A lone glutamate stands out on the otherwise basic, polar and hydrophobic face of the DUF2202 domain-containing protein from Nitrospira that served as the binding site here. The binder was a minibinder of 63 residues, folded into two helices. All structures and binding effects described below were predicted by computation, and none was measured.

Target sequence: MLDANTKAMVLEALMDEYKSRAFYRLVLNTFGEIRPFSNIVNAEETHARALELLCGHFGIPLPKDDWEKRLEPPSSILEACQAGVQGEHDNIAMYDRFLRQTKVPEVLTLFQRLQTASRQHHLPAFERCVARGGQFGRGAMPLGRFRADRPGRHGRLDDGKPGPQHA

Starting binder: MSEFEKALEQFLSDMQVILELYDKLDESDDDDDDDIEEALDDVEADFAKTYEKIVETEEEEEE

The two are predicted to dock like this:
Amino acid sequence: MLDANTKAMVLEALMDEYKSRAFYRLVLNTFGEIRPFSNIVNAEETHARALELLCGHFGIPLPKDDWEKRLEPPSSILEACQAGVQGEHDNIAMYDRFLRQTKVPEVLTLFQRLQTASRQHHLPAFERCVARGGQFGRGAMPLGRFRADRPGRHGRLDDGKPGPQHA
Amino acid sequence: MSEFEKALEQFLSDMQVILELYDKLDESDDDDDDDIEEALDDVEADFAKTYEKIVETEEEEEE
């Protein structure tokens, strides 16, 4: 069983992942399927799941994720990426604080890996977005991208389930 | 090392692969990187199986 201080840190980390996920979803809903948000939101799902596994292992009830009601959309993609840079800096600093306070091996391992993800992957991706002024792509493509022929039509979803009956 | 720690390490290994593949997509000038997306589909499927295995194992040990 985790001590109260370590439990609070795990819950804070999980709520931070939920917040980031909600923000990236809001960006995608506002501006469409844009990088780096489309990639990073999926990575944040894996981060949230890792923290949820840790909670389940230690018997910590999962908090409610209601961040979508508490966030406002950014006014531009550039502003979204600037918020991303700041969010990753805050996340890295949060884990710096936590890593000095817990000695539980499973918690240390996960916090170190999540901090490394922010430092080595997410922050540079947002910094690149800011350096481009919020523009995605190289701007040289005339109308779109060529795609290889592929069996996108093979689908993995026709399992015979009835449609939703309630909302 | 406990069974949970071993399962967590596998889970984190899959997470690392996912991060590296998303870096490649973000840095790509060409959205025709179908091989990267196929690799992502495979790793995300493995990730989901590992998640379910951990949850099932933890539920059986609550007794």

The binder's first helix ran from the target's L53, H57 and that glutamate, E106, past T46 and H47, to N39 and R128. Its second helix lay alongside, against the target's T46, R49, L53 and H57.

The first trial made the swap D26N in the binder's first helix, where the aspartate formed a salt bridge with the target's R128. Predicted binding was essentially unchanged. The asparagine packed on the target's P36 and N39 and hydrogen-bonded to N39, while the binder's I18 gained contact with T46. These gains may have offset the lost charge pair. The starting binder remained the best design so far.

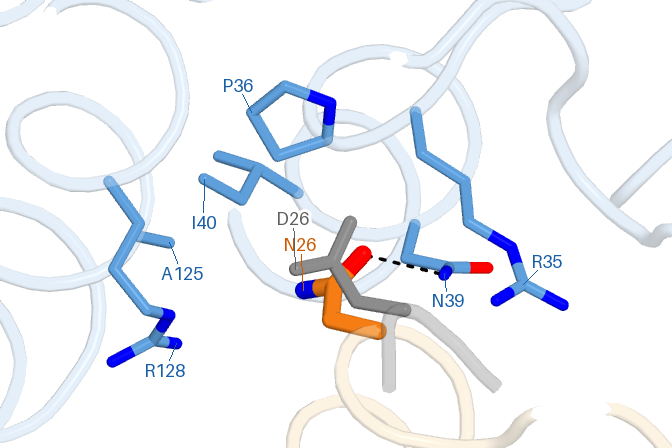
D26N near the target's P36, N39 and R128, with the old side chain in gray, the new one in orange and target residues in blue. Each close-up shows one of several predicted models, with close polar atoms joined by dashes; the text goes by what most predictions agree on, which may be fewer bonds.

Trial 2, D32E, lengthened an acidic side chain in the second helix that had no steady contact with the target. The variant scored about level with the starting binder and was not kept. The glutamate found no partner either, so the added length apparently offered little.

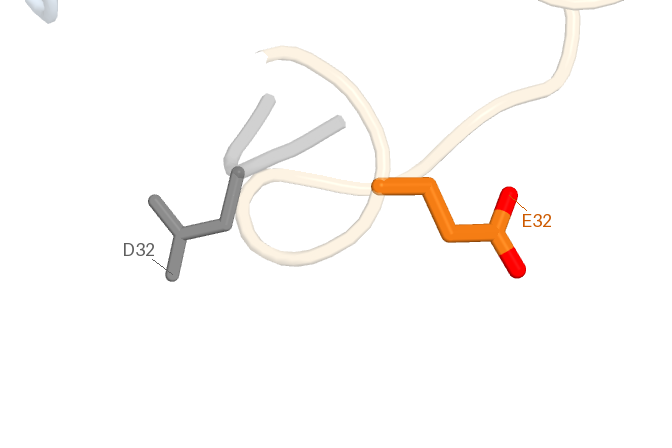
D32E, with the old binder laid onto the new pose and no target residue near enough to draw.

Next came D31H, at a neighboring binder aspartate that only grazed the target's R145. Predicted affinity hardly moved. The histidine made no lasting contact, which suggested that the negative charge had contributed little, and the aspartate stayed.

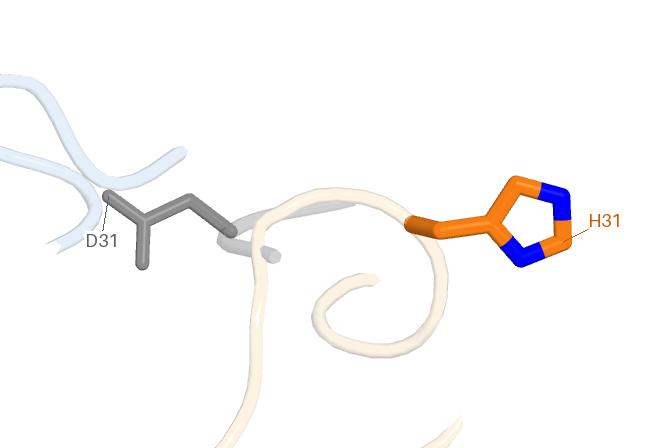
D31H, shown by overlaying the old binder on the new pose, without any target residue in range.

In trial 4, Y51L replaced a second-helix tyrosine that rested on the target's R49 and L53. Predicted binding stayed about the same. The leucine kept R49 but not L53, and the pose shifted: the binder's F11 lost its packing on those same residues, while its L12 gained the target's L110. A smaller nonpolar side chain seemed tolerable, though with no advantage, and tyrosine was retained.

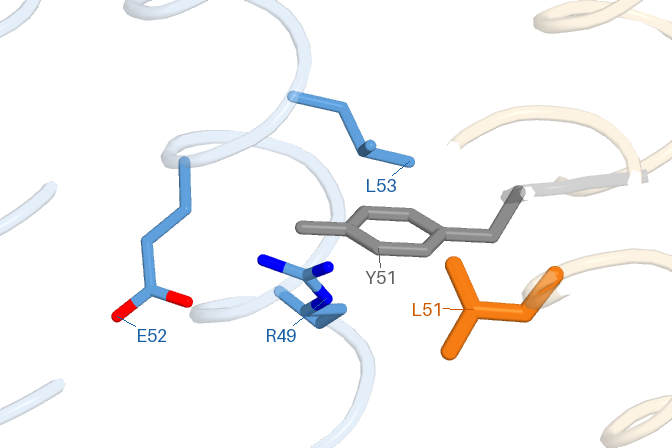
Y51L beside the target's R49, E52 and L53.

Trial 5 returned to the binder's D31, with its glancing contact to the target's R145, and made D31E. This too scored about even with the start and was set aside. Like histidine, glutamate had no steady partner. Keeping the charge and removing it had given similar results, as expected of a position on the fringe of the interface.

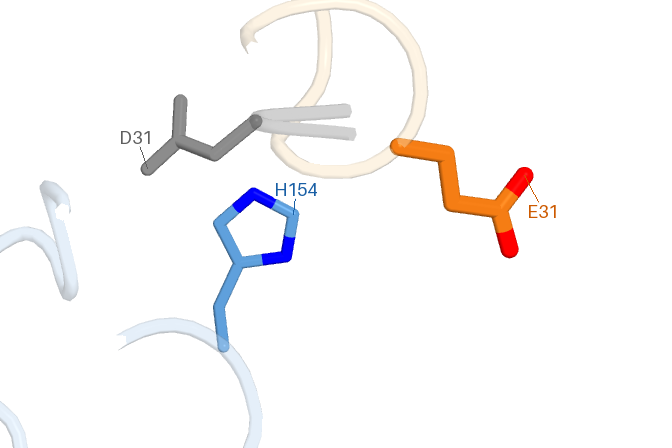
D31E and the target's H154, with the old binder superposed on the new pose.

The swap in trial 6, E5Q, neutralized a first-helix glutamate that lay against the target's E106, close to a like charge. Predicted affinity showed no real change. In a shifted pose, the glutamine packed on the target's P105 and E106 and hydrogen-bonded to T109 and the backbone of E106. The contacts looked more favorable and did not explain the lack of a gain. E5 stayed.

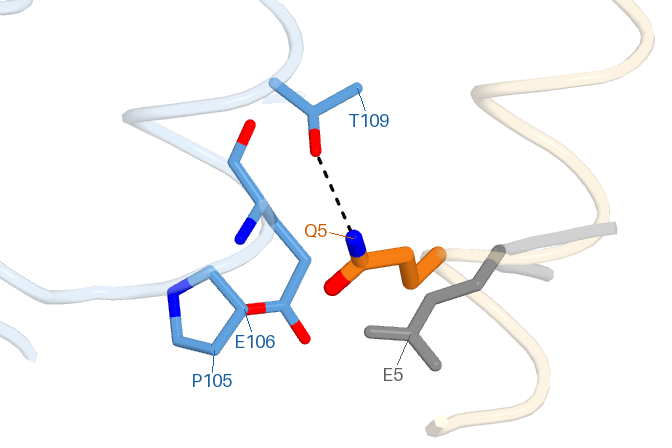
E5Q next to the target's P105, E106 and T109.

Trial 7 tested D30V, putting a branched hydrophobic residue in place of a second-helix aspartate with no regular target contact. Predicted binding was again much the same, and the swap was dropped. Although the pose moved, the valine did not settle against the target, so its nonpolar surface presumably went unused.

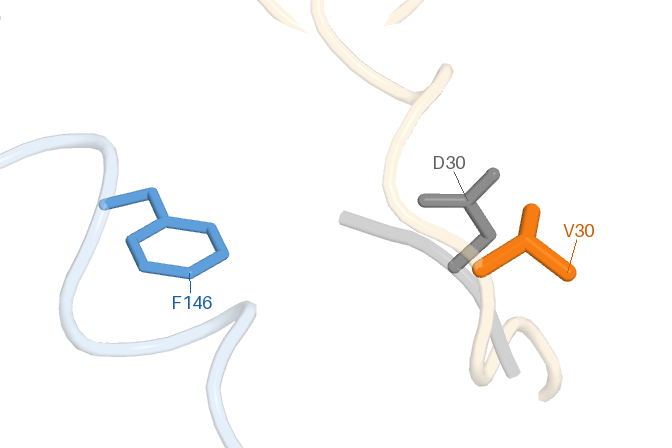
D30V with the target's F146.

In trial 8, E37L removed a second-helix glutamate that made a salt bridge with the target's R150. Predicted affinity increased. The leucine had no steady target contact in this model, but the binder's Y22 gained a backbone hydrogen bond with the target's N39. The local contacts did not account for the improvement. Possibly leucine favored the helix or relieved repulsion in this very acidic stretch, while an exposed salt bridge had been worth little. The E37L variant became the best design so far.

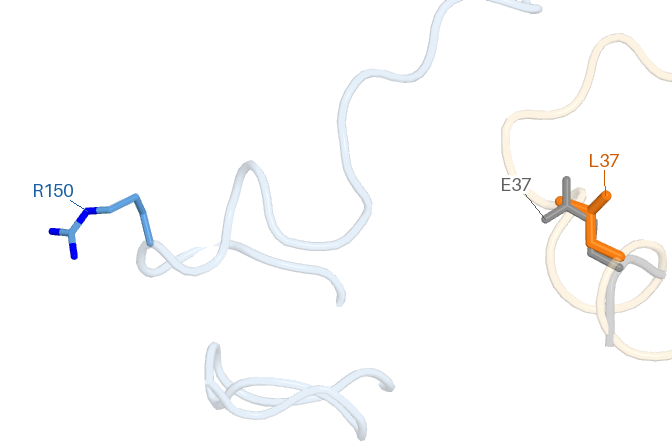
E37L and the target's R150.

Trial 9 introduced Y22K into that design. This first-helix tyrosine packed on the target's N39, N42 and A43, with a hydrogen bond to N42 and the backbone bond with N39. The variant was predicted to bind far worse and was discarded. Lysine retained only the packing on N39. The pose shifted, and the binder's L25, E27 and Y51 lost their packing on the target's R35, R128 and R49, respectively. A flexible, positive side chain was probably a poor substitute for a broad ring on this arginine-rich face.

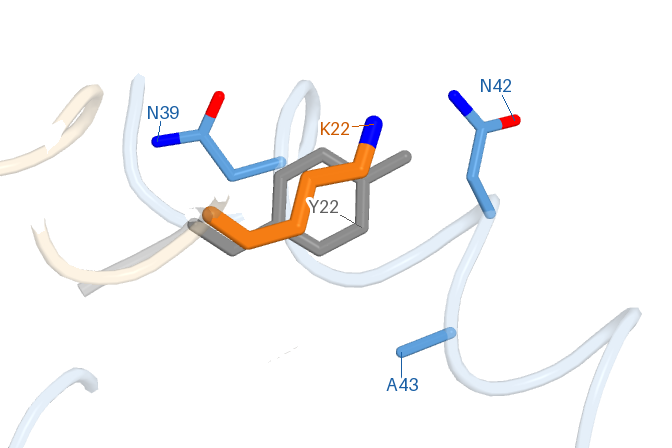
Y22K against the target's N39, N42 and A43.

Trial 10 made Y51H, at the binder tyrosine lying on the target's R49 and L53. It scored below the best design so far, so tyrosine stayed. Histidine held L53 but lost R49, and the binder's Y22 lost its hydrogen bond to the target's N42. That bond had also disappeared with Y51L, at no predicted cost, so it was an unlikely sole cause. The more polar ring may have suited this patch less well than tyrosine or leucine, although leucine had been tested before E37L was added.

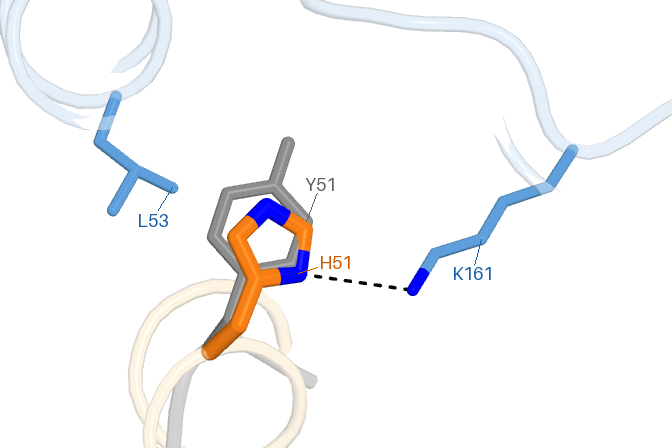
Y51H with the target's L53 and K161, the old binder laid over the new pose.

Near the start of the first helix, trial 11 made F4L. The phenylalanine was in contact with the target's L53, L54, H57 and E106. Predicted affinity decreased sharply, and the swap was rejected. Leucine reached only H57, and the binder shifted, with its F11 moving from the target's L53 to T46 and its M15 from H47 to A43. A new salt bridge between the binder's D23 and the target's R128 did not make up the difference. The large ring probably held this end of the helix in place by filling a space that leucine could not.

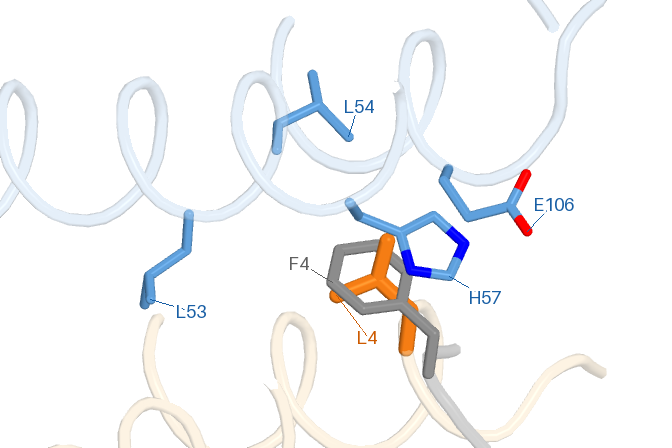
F4L among the target's L53, L54, H57 and E106.

Trial 12 revisited the binder's Y22, which packed and hydrogen-bonded around the target's N39, N42 and A43, with Y22L. The swap was predicted to diminish binding and was not kept. Leucine packed on N39 and A43 but lost N42 and the hydrogen bonds, and the binder's L25 no longer packed on the target's R35. The penalty was smaller than for lysine, suggesting that nonpolar bulk did part of tyrosine's job, with the ring and its polar interactions supplying the rest.

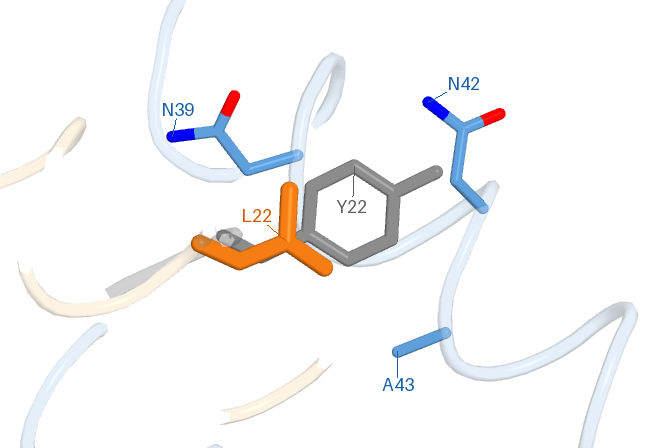
Y22L facing the target's N39, N42 and A43.

In trial 13, M15Y replaced a methionine in the middle of the first helix that touched the target's T46, H47 and L114. Predicted binding was improved. The tyrosine packed on A43, T46 and H47 and added a hydrogen bond to H47, while the binder's F11 traded the target's L53 for T46. A rigid ring with a polar tip plausibly matched this partly polar surface better than methionine did. The design carrying both E37L and M15Y became the best design so far.

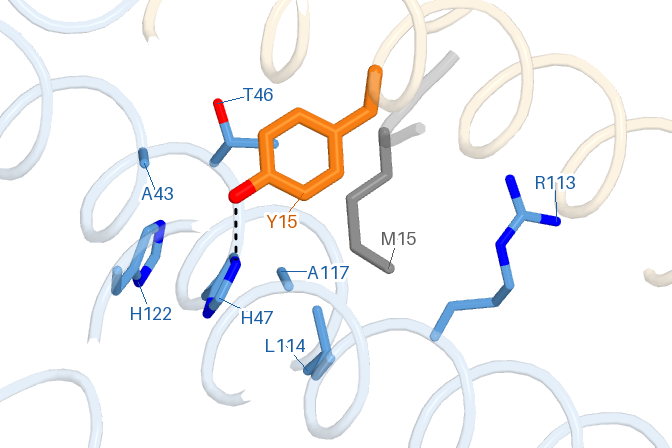
M15Y surrounded by target residues including A43, T46, H47 and L114.

Trial 14 made I54T in the binder's second helix, where the isoleucine leaned on the target's L53. The variant scored far below the best design so far and was discarded. Threonine still touched L53, but the pose shifted. The binder's S2 lost a hydrogen bond to the target's E106, and its E9 and E58 stopped packing on T109 and H57, respectively. Threonine is branched like isoleucine but smaller and polar, so it likely weakened the hydrophobic packing that positioned this end of the binder.

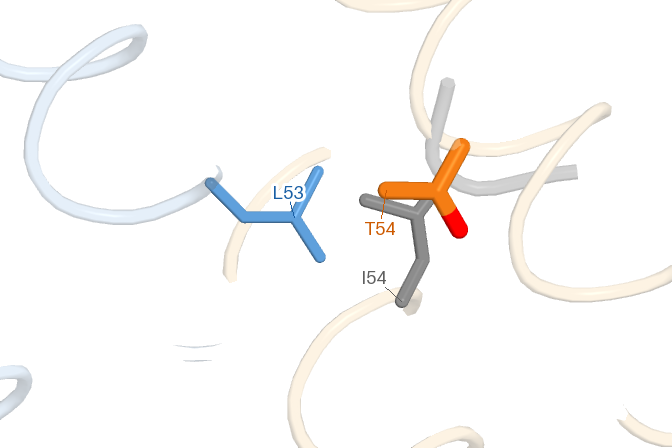
I54T beside the target's L53.

The swap in trial 15 was A45K, at a second-helix alanine that scarcely reached the target's R145. Predicted affinity held about steady. The pose changed, but the lysine formed no persistent contact and probably remained in solvent. Alanine was retained.

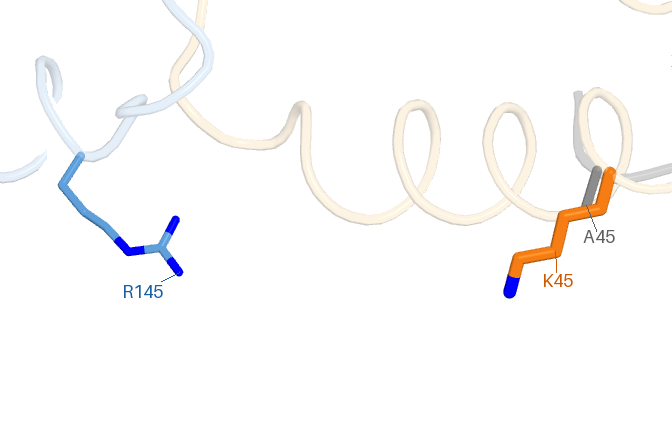
A45K near the target's R145.

Trial 16 made Y15Q, replacing the binder tyrosine that packed on the target's A43, T46 and H47 and hydrogen-bonded to H47. Predicted binding was reduced, so tyrosine stayed. Glutamine preserved the hydrogen bond to H47 and added one to the backbone of A43, but it packed only on T46, and the binder's L12 lost its backbone hydrogen bond with the target's R113. Hydrogen bonding alone therefore seemed insufficient. Tyrosine's advantage over both glutamine and methionine probably came from combining it with broad packing.

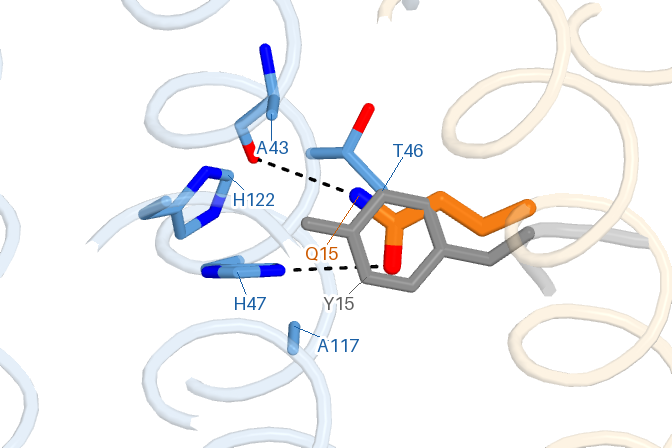
Y15Q with target residues including A43, T46 and H47.

The best design overall carried E37L and M15Y. It scored far above the starting binder, and its interface was predicted with confidence. In this model the binder's L37 did touch the target, packing on the loop residue P142.

Final binder: MSEFEKALEQFLSDYQVILELYDKLDESDDDDDDDILEALDDVEADFAKTYEKIVETEEEEEE

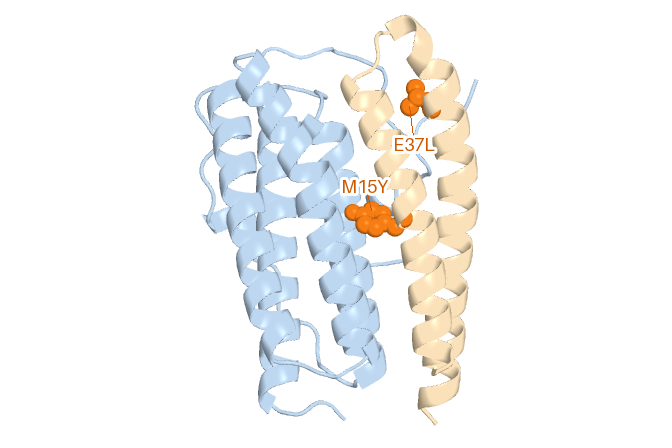
The final complex, with the target in pale blue, the binder in pale orange and the side chains that differ from the start as orange spheres.

For this target, the predictions favored large aromatic side chains along the binder's first helix: phenylalanine at position 4 against the target's L53, L54 and H57, tyrosine at 15 against A43, T46 and H47, and tyrosine at 22 against N39 and N42. The binder's F11, L12, L19 and F47 also packed in the interface, but were never varied. On the second helix, the predictions favored isoleucine at 54 against the target's L53, tyrosine or perhaps leucine at 51, and leucine over glutamate at 37.

The swaps to avoid, by these predictions, were those that gave up the rings at binder positions 4, 15 and 22 or put a small polar residue at 51 or 54. The swaps tried at positions 5, 26, 30, 31, 32 and 45 made little predicted difference. Although the site was rich in arginine, the modelled binding appeared to depend more on well-fitted aromatic and hydrophobic packing than on the salt bridges that were tested.